# Side-chain swaps in a minibinder against a Sodalis praecaptivus tail fiber domain-containing protein

The target was a tail fiber domain-containing protein from Sodalis praecaptivus.

Target sequence: MQGHWQNNSDRRIKSDIEKIENGLEKVERLTGYTYVLAEHRQAGVMADELEKVLPEAVGSSGDYHESDGTVVKNVKSVAYGSISALLIEAIKDLSAKVKAQQAEIDALKTLIQSASDVAGSPAQTQNMNNDGETP

Starting binder: DDDDIDEELEELFNQLVSQMDELKDIFKNSKLSPKERKIIVILLQDIIKTLEFLADNVDDPDFIERIKSVIKEVKDLKKQAEN

Structure prediction before any mutation:
């Protein structure tokens, strides 16, 4: 048994392929919630919030019939497995951010070294004349 | 897939720890101008935000504990650098 959690993912059967942009920004707009659904405390995201950043992960479950006879029409559903694609791109954006932070640290080291070099310089008005030291 | 994500998160965490250690060394062992101190504070704050994002997005309790321990350490260093 292969496990029913696998989905077809071969590039040759997909069209109109686009990279998810601004993954970190999109993940920052999502909120994780806990809530009670069907008498069980559960965790997840709200479909309307996810739809704003990853509509491809949001589908329709049709009408939902509550125990009191109420009907909630056109209930949205979440393909939680698809959120991994957004998380991958968010992680790559984080990696780029960490690299930029390292460049700033390296720049700070250079600034400190330049200040140290200036502070160690002899009197600024004198050193141009070395006439007495070389024969 | 989940293993690949966890490896990337671990690598990012290690880089952030290295960055904190670098800034700690600079702060402890260099003569710093007020401008340079402000730069260190900003960089430490950026590291804290990135670590907090990691802690919110990792499922391993042991890894979360490690991240939170480093966040506390970076916050202490930031407080020292702020005067």

All structures and binding outcomes were computed rather than measured, and may be mistaken.

## I5M/Q19Y/D46H

When it came to I5M/Q19Y/D46H, predicted binding got far worse. In the starting binder, I5 lay against target I91, and D46 against target Q101. Binder Q19 hydrogen-bonded to target Q101, Q102 and the V98 backbone. The candidate could not be placed reliably, so disruption of that network was only a possible cause. The starting binder remained the working design.

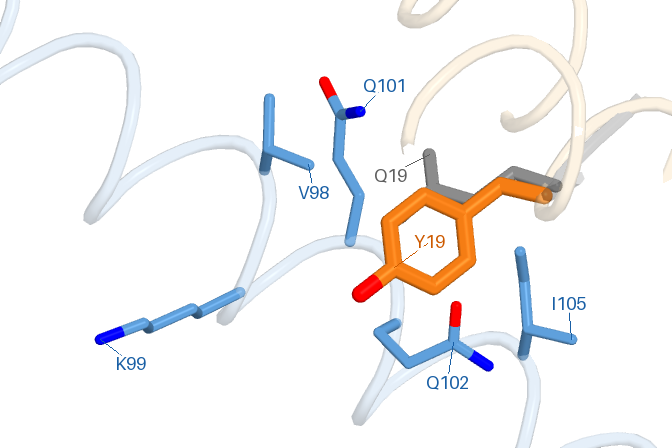
Q19Y overlaid on the earlier pose near target V98, Q101 and Q102, with the old side chain gray, the new one orange and target residues blue. Only one of the repeated predictions is pictured each time, with dashes for its possible hydrogen bonds; the discussion ignores those that don't recur across predictions.

## Q15F/Q19T/T50L

For Q15F/Q19T/T50L, the predicted consequence was much weaker binding. Binder Q15 had rested on target V98, while binder Q19 and T50 both hydrogen-bonded to target Q101. Threonine has less reach than glutamine and leucine lacks a hydroxyl, so both bonds may have been lost, but no dependable complex emerged to show it.

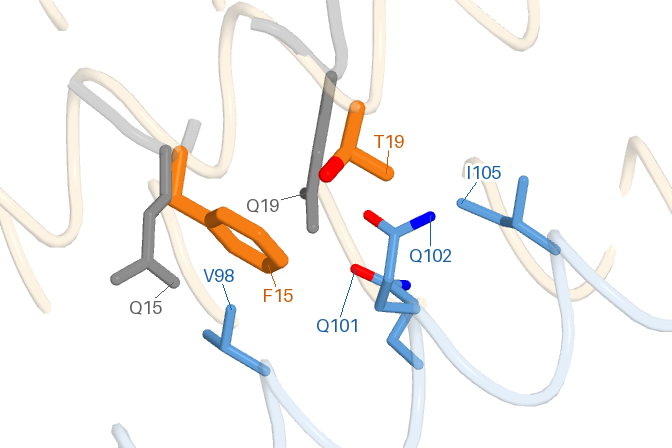
Q19T and Q15F beside target V98, Q101, Q102 and I105.

## E8M/E22Q/D46R

The outcome of E8M/E22Q/D46R for modelled engagement of the target was an improvement. On binder helix 1, M8 packed against target I91, which E8 had only grazed. Binder Q22 traded a salt bridge with target K109 for a hydrogen bond, kept its bond to target Q102 and removed a negative charge near target D46's fellow acid site, D106. On helix 2, R46 formed a salt bridge with target E104, where the aspartate had faced a like charge.

Reduced repulsion and added nonpolar contact were both plausible contributors, though no swap was isolated. This candidate became the working design.

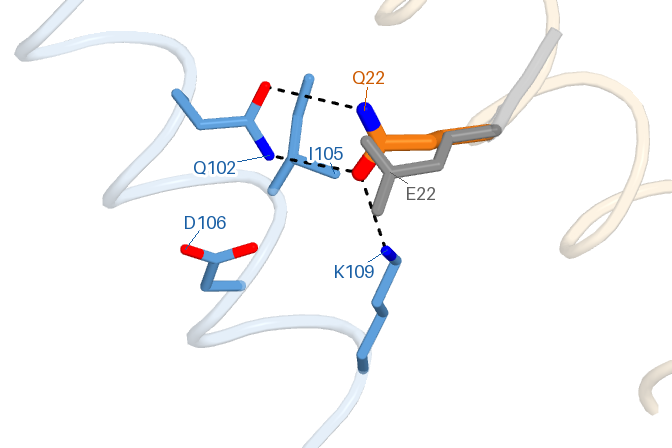
E22Q among target Q102, I105, D106 and K109.

## E36M/L43F/I47T

With E36M/L43F/I47T, predicted binding stayed about where it was. Along binder helix 2, M36 added target L111 to the glutamate's contacts, and F43 added target I105 to the leucine's. Binder T47 hydrogen-bonded to target Q101, which isoleucine had scarcely reached. The extra contacts brought no evident benefit, and the swaps were not kept.

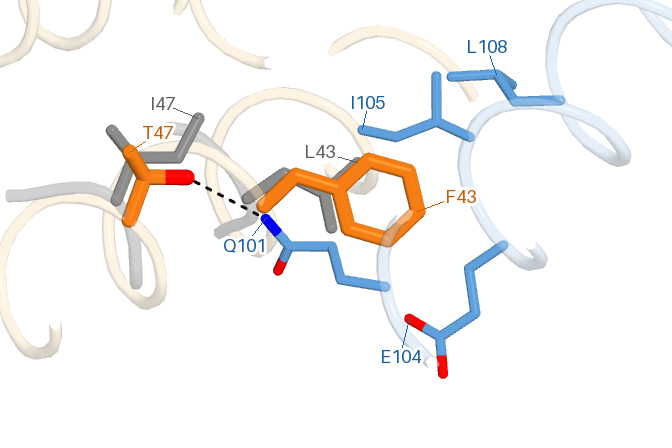
L43F and I47T beside target Q101, E104, I105 and L108.

## L9P/L23S/F53M

The computed consequence of L9P/L23S/F53M was that binding worsened. Binder P9 lost the leucine's contact with target I91, and S23 only brushed target I105, where leucine had packed. Binder M53 kept target L24 and L94 but exchanged V27 for K97. Thinner hydrophobic packing could explain the decline, as could proline's tendency to disturb a helix.

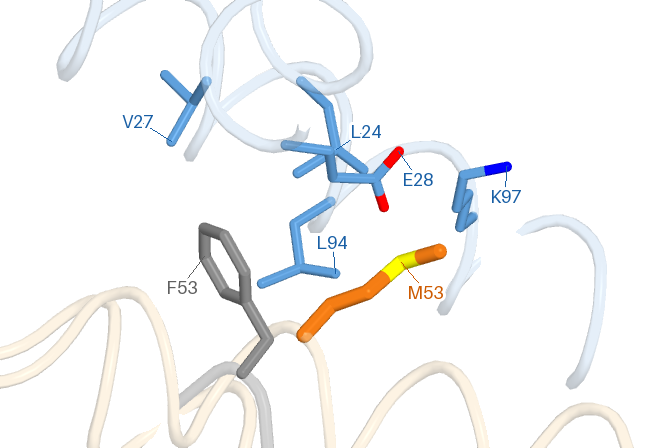
F53M with target L24, V27, E28, L94 and K97.

## L23Y/I26V/L43F

The outcome of L23Y/I26V/L43F was a loss in predicted binding. Binder Y23 and V26 retained their respective target partners, I105 and K109, while F43 shifted from target Q101 toward L108. Binder E36 also lost its packing against target L108, and R46 against target Q101. The two new rings may have crowded the interface, although the contacts did not single out a cause.

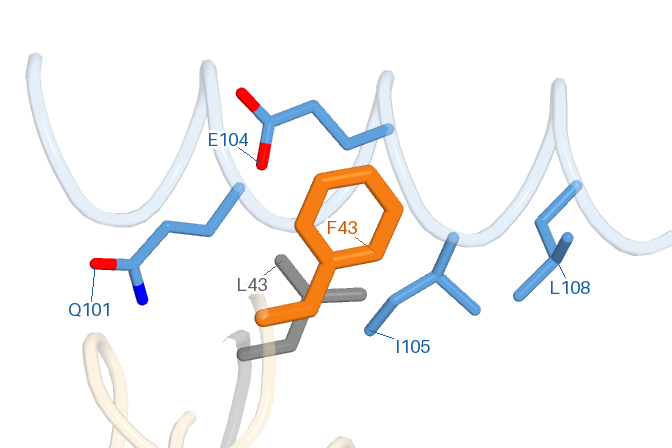
L43F near target Q101, E104, I105 and L108.

## Q19G/Q22Y/I26E

As for Q19G/Q22Y/I26E, binding was predicted to get far worse. Binder Q19 and Q22 had supplied hydrogen bonds along the target helix from V98 to K109, and binder I26 had leaned on target K109. No reliable arrangement was found afterward. Removing both amides and placing flexible glycine within helix 1 offered a plausible explanation.

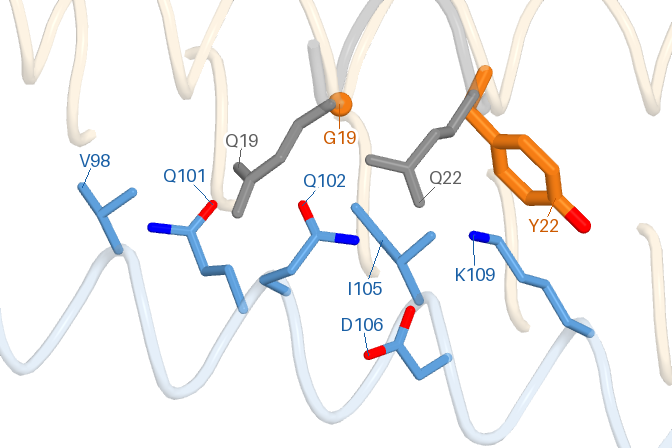
Q22Y and Q19G along target V98, Q101, Q102, I105 and K109.

## L12M/L16F/F53Y

For L12M/L16F/F53Y, the modelled consequence was a large drop in binding. Binder L12 had covered target L94, S95 and V98, with binder L16 also on V98. Binder F53 had occupied the nonpolar patch of target L24, V27 and L94. Longer or bulkier side chains may have fitted poorly here, but the candidate's placement was too uncertain to tell.

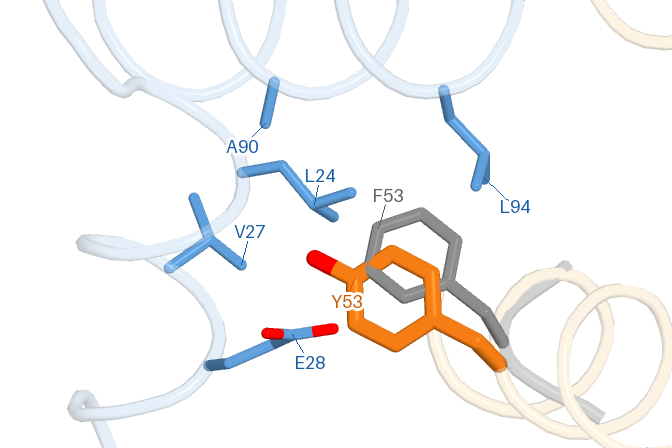
F53Y overlaid on the earlier pose near target L24, V27, E28 and L94.

## M8F/Q15F/I40W

The outcome of M8F/Q15F/I40W for predicted engagement was a large loss. Binder F8 kept target I91 and added S95, F15 spread over target V98, K99 and Q102 where glutamine had made little contact, and W40 stayed on target L108. Meanwhile, binder I5 lost target S84 and I88. The rings may have displaced the start of helix 1, though the contacts did not clearly account for so large a decline.

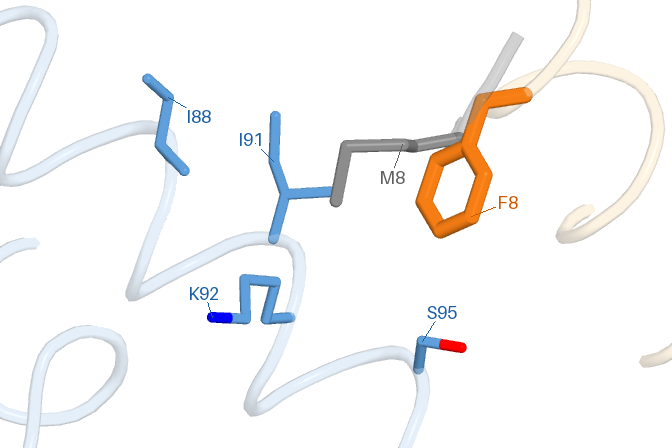
M8F beside target I88, I91, K92 and S95.

## I5A/L43V/F53V

When it came to I5A/L43V/F53V, computed binding got worse. Binder I5 had packed against target S84, L87 and I88, whereas A5 merely skimmed target I91. Binder V43 exchanged target Q101 for I105, and V53 met target L24 and E28 but lost V27 and L94. All three side chains shrank, probably leaving nonpolar target surface less well covered.

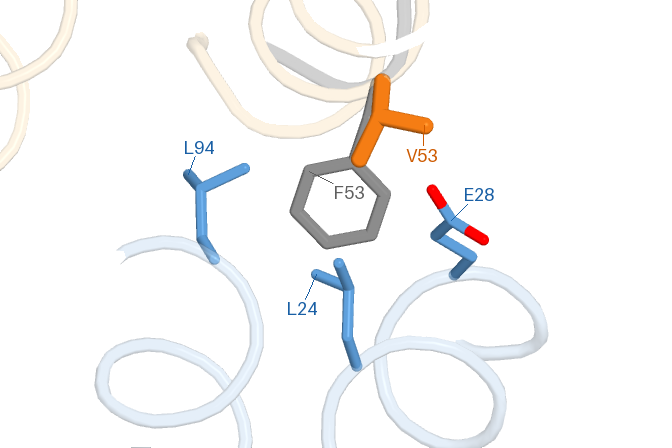
F53V near target L24, E28 and L94, with the old binder overlaid on the new pose.

## L12F/L23F/I26F

The predicted consequence of L12F/L23F/I26F was that binding worsened sharply. These helix 1 positions had followed the target helix, with binder L12 on target L94, S95 and V98, L23 on target I105, and I26 on target K109. Three rigid rings may have hindered close approach of the helices, but no trustworthy pose was available to confirm this.

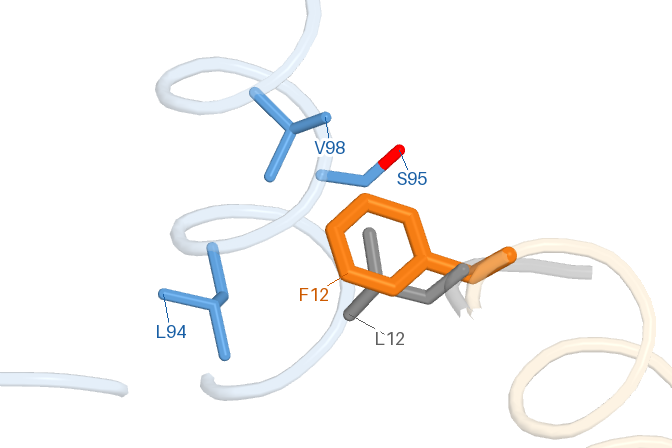
L12F overlaid on the earlier pose beside target L94, S95 and V98.

## L12V/V17A/Q80E

The outcome of L12V/V17A/Q80E for modelled binding was essentially no change. Binder V12 kept target L94 and S95 but no longer reached V98. Binder positions 17 and 80 had no consistent target contact before or after. A smaller aliphatic residue thus appeared tolerable at position 12, and the working design was left as it was.

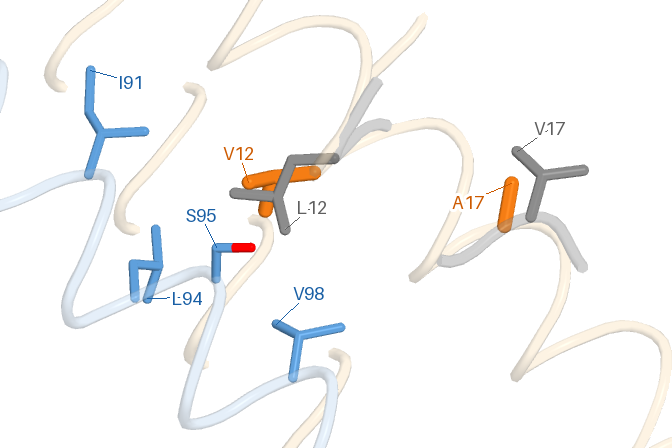
L12V and V17A with target I91, L94, S95 and V98.

## L12V/I26L/T50S

With L12V/I26L/T50S, predicted binding got better. Binder L26 reached target L108 and I112 as well as K109, the isoleucine's only partner. Binder V12 again gave up target V98, and S50 retained only a trace of the threonine's contact with target L94.

Since L12V had appeared in a neutral candidate, broader packing by binder L26 was an attractive explanation, but it could not be separated from T50S or a joint effect. All three swaps entered the working design.

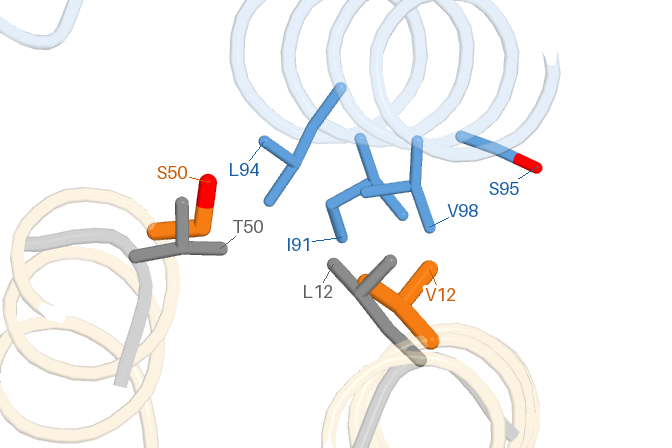
L12V and T50S with target I91, L94, S95 and V98.

## L9V/E36D/S50A

For L9V/E36D/S50A, the computed consequence was that binding held. Binder V9 preserved contact with target I91, and the shorter D36 kept target L108 and I112 while losing L111. Binder A50, like serine, hardly met target L94, suggesting that the hydroxyl mattered little. These swaps were not carried forward.

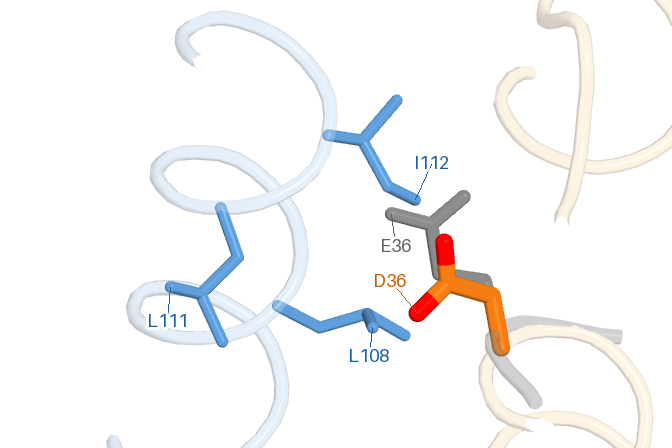
E36D beside target L108, L111 and I112.

## L23A/L26F/F53M

The outcome of L23A/L26F/F53M for expected engagement was a loss. Binder A23 left target I105, which the larger F26 picked up, and M53 lost target V27 and E28 while gaining K97. Binder E36 also parted from target L108 and L111. Both candidates containing F53M declined, but both also shortened binder L23, so either change could have been responsible.

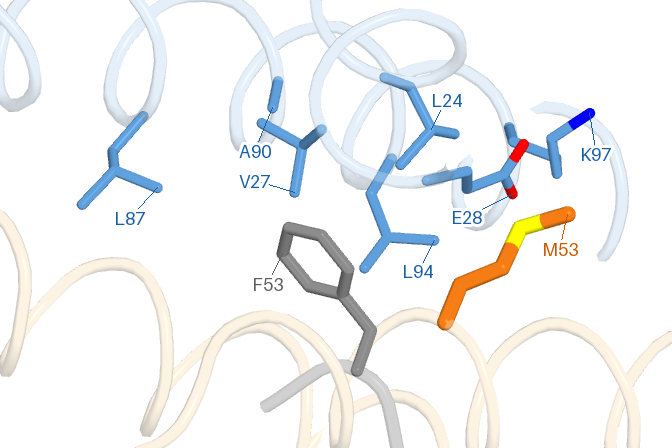
F53M among target L24, V27, E28, L94 and K97.

## Q15D/L16A/F53Y

As for Q15D/L16A/F53Y, modelled binding got far worse. Binder position 15 remained peripheral, A16 lost most of the leucine's contact with target V98, and Y53 no longer packed against target V27. The hydrogen bond from binder Q19 to target Q102 also disappeared. A gap beside target V98 and a hydroxyl at a largely nonpolar patch may both have been costly.

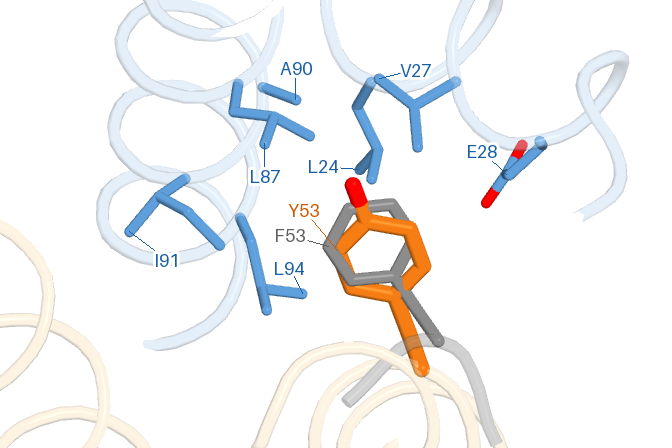
F53Y among target L24, V27, E28 and L94.

## D21N/L43F/I47T

The predicted consequence of D21N/L43F/I47T was that binding held roughly steady. Binder position 21 stayed out of the interface, while F43 again added target I105 and T47 again hydrogen-bonded to target Q101. Binder L26 lost target L108 and I112, however, and E36 lost target L111. Gains and losses may have cancelled, and the working design was unchanged.

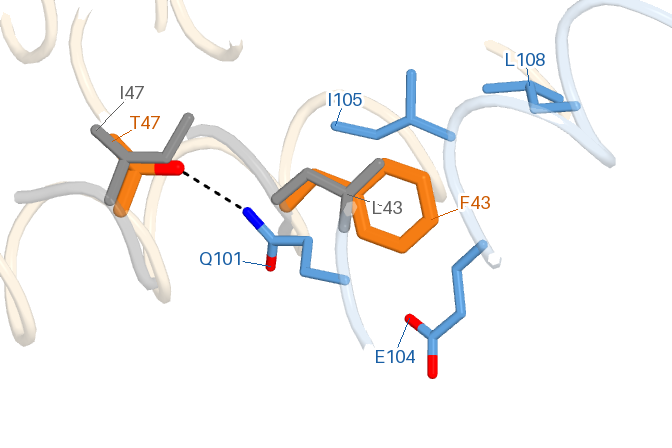
L43F and I47T near target Q101, E104, I105 and L108.

## Q19Y/R46K/F53R

The outcome of Q19Y/R46K/F53R for computed binding was a loss. Binder Y19 packed more broadly than glutamine but lacked its hydrogen bond to target Q101. Binder K46 preserved the salt bridge with target E104 while leaving Q101, and R53 formed a salt bridge with target E28 while leaving V27. The new charge pair apparently did not make up for what the swaps jointly removed.

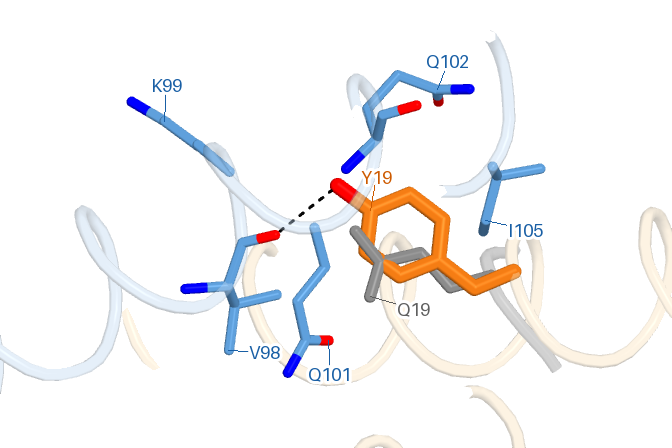
Q19Y beside target V98, K99, Q101, Q102 and I105.

## The resulting design and what the target favored

The best design combined E8M/E22Q/D46R with L12V/I26L/T50S. It was predicted to bind far better than the starting binder, and its interface was modelled with confidence.

Final binder: DDDDIDEMLEEVFNQLVSQMDQLKDLFKNSKLSPKERKIIVILLQRIIKSLEFLADNVDDPDFIERIKSVIKEVKDLKKQAEN

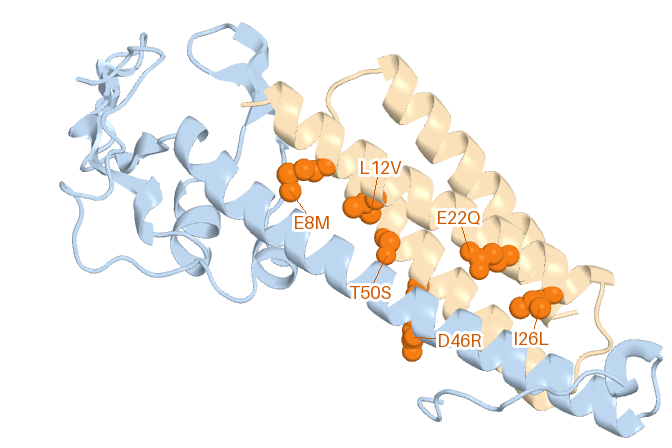
The final complex, with the target pale blue, the binder pale orange and side chains that differ from the start as orange spheres.

The predictions favored moderately sized nonpolar side chains along binder helix 1: I5 against target S84, L87 and I88; M8 and L9 against target I91; V12 against target L94 and S95; L16 against target V98; L23 against target I105; and L26 against target L108, K109 and I112. Binder L32, E36, I39 and I40 completed the cover around target L108 and I112. Phenylalanine appeared best suited to binder position 53, since every replacement lost target V27 and belonged to a poorer candidate, though always alongside other swaps.

At the polar middle of the site, the models favored binder glutamines at 19 and 22 for hydrogen bonds around target Q101, Q102 and K109, and arginine at 46 opposite target E104. They argued against binder acids facing target E104 and D106, proline or glycine within helix 1, several new aromatic rings at once, and trimming binder positions 5, 16 or 23 to alanine. Additional contacts alone did not reliably improve predicted binding.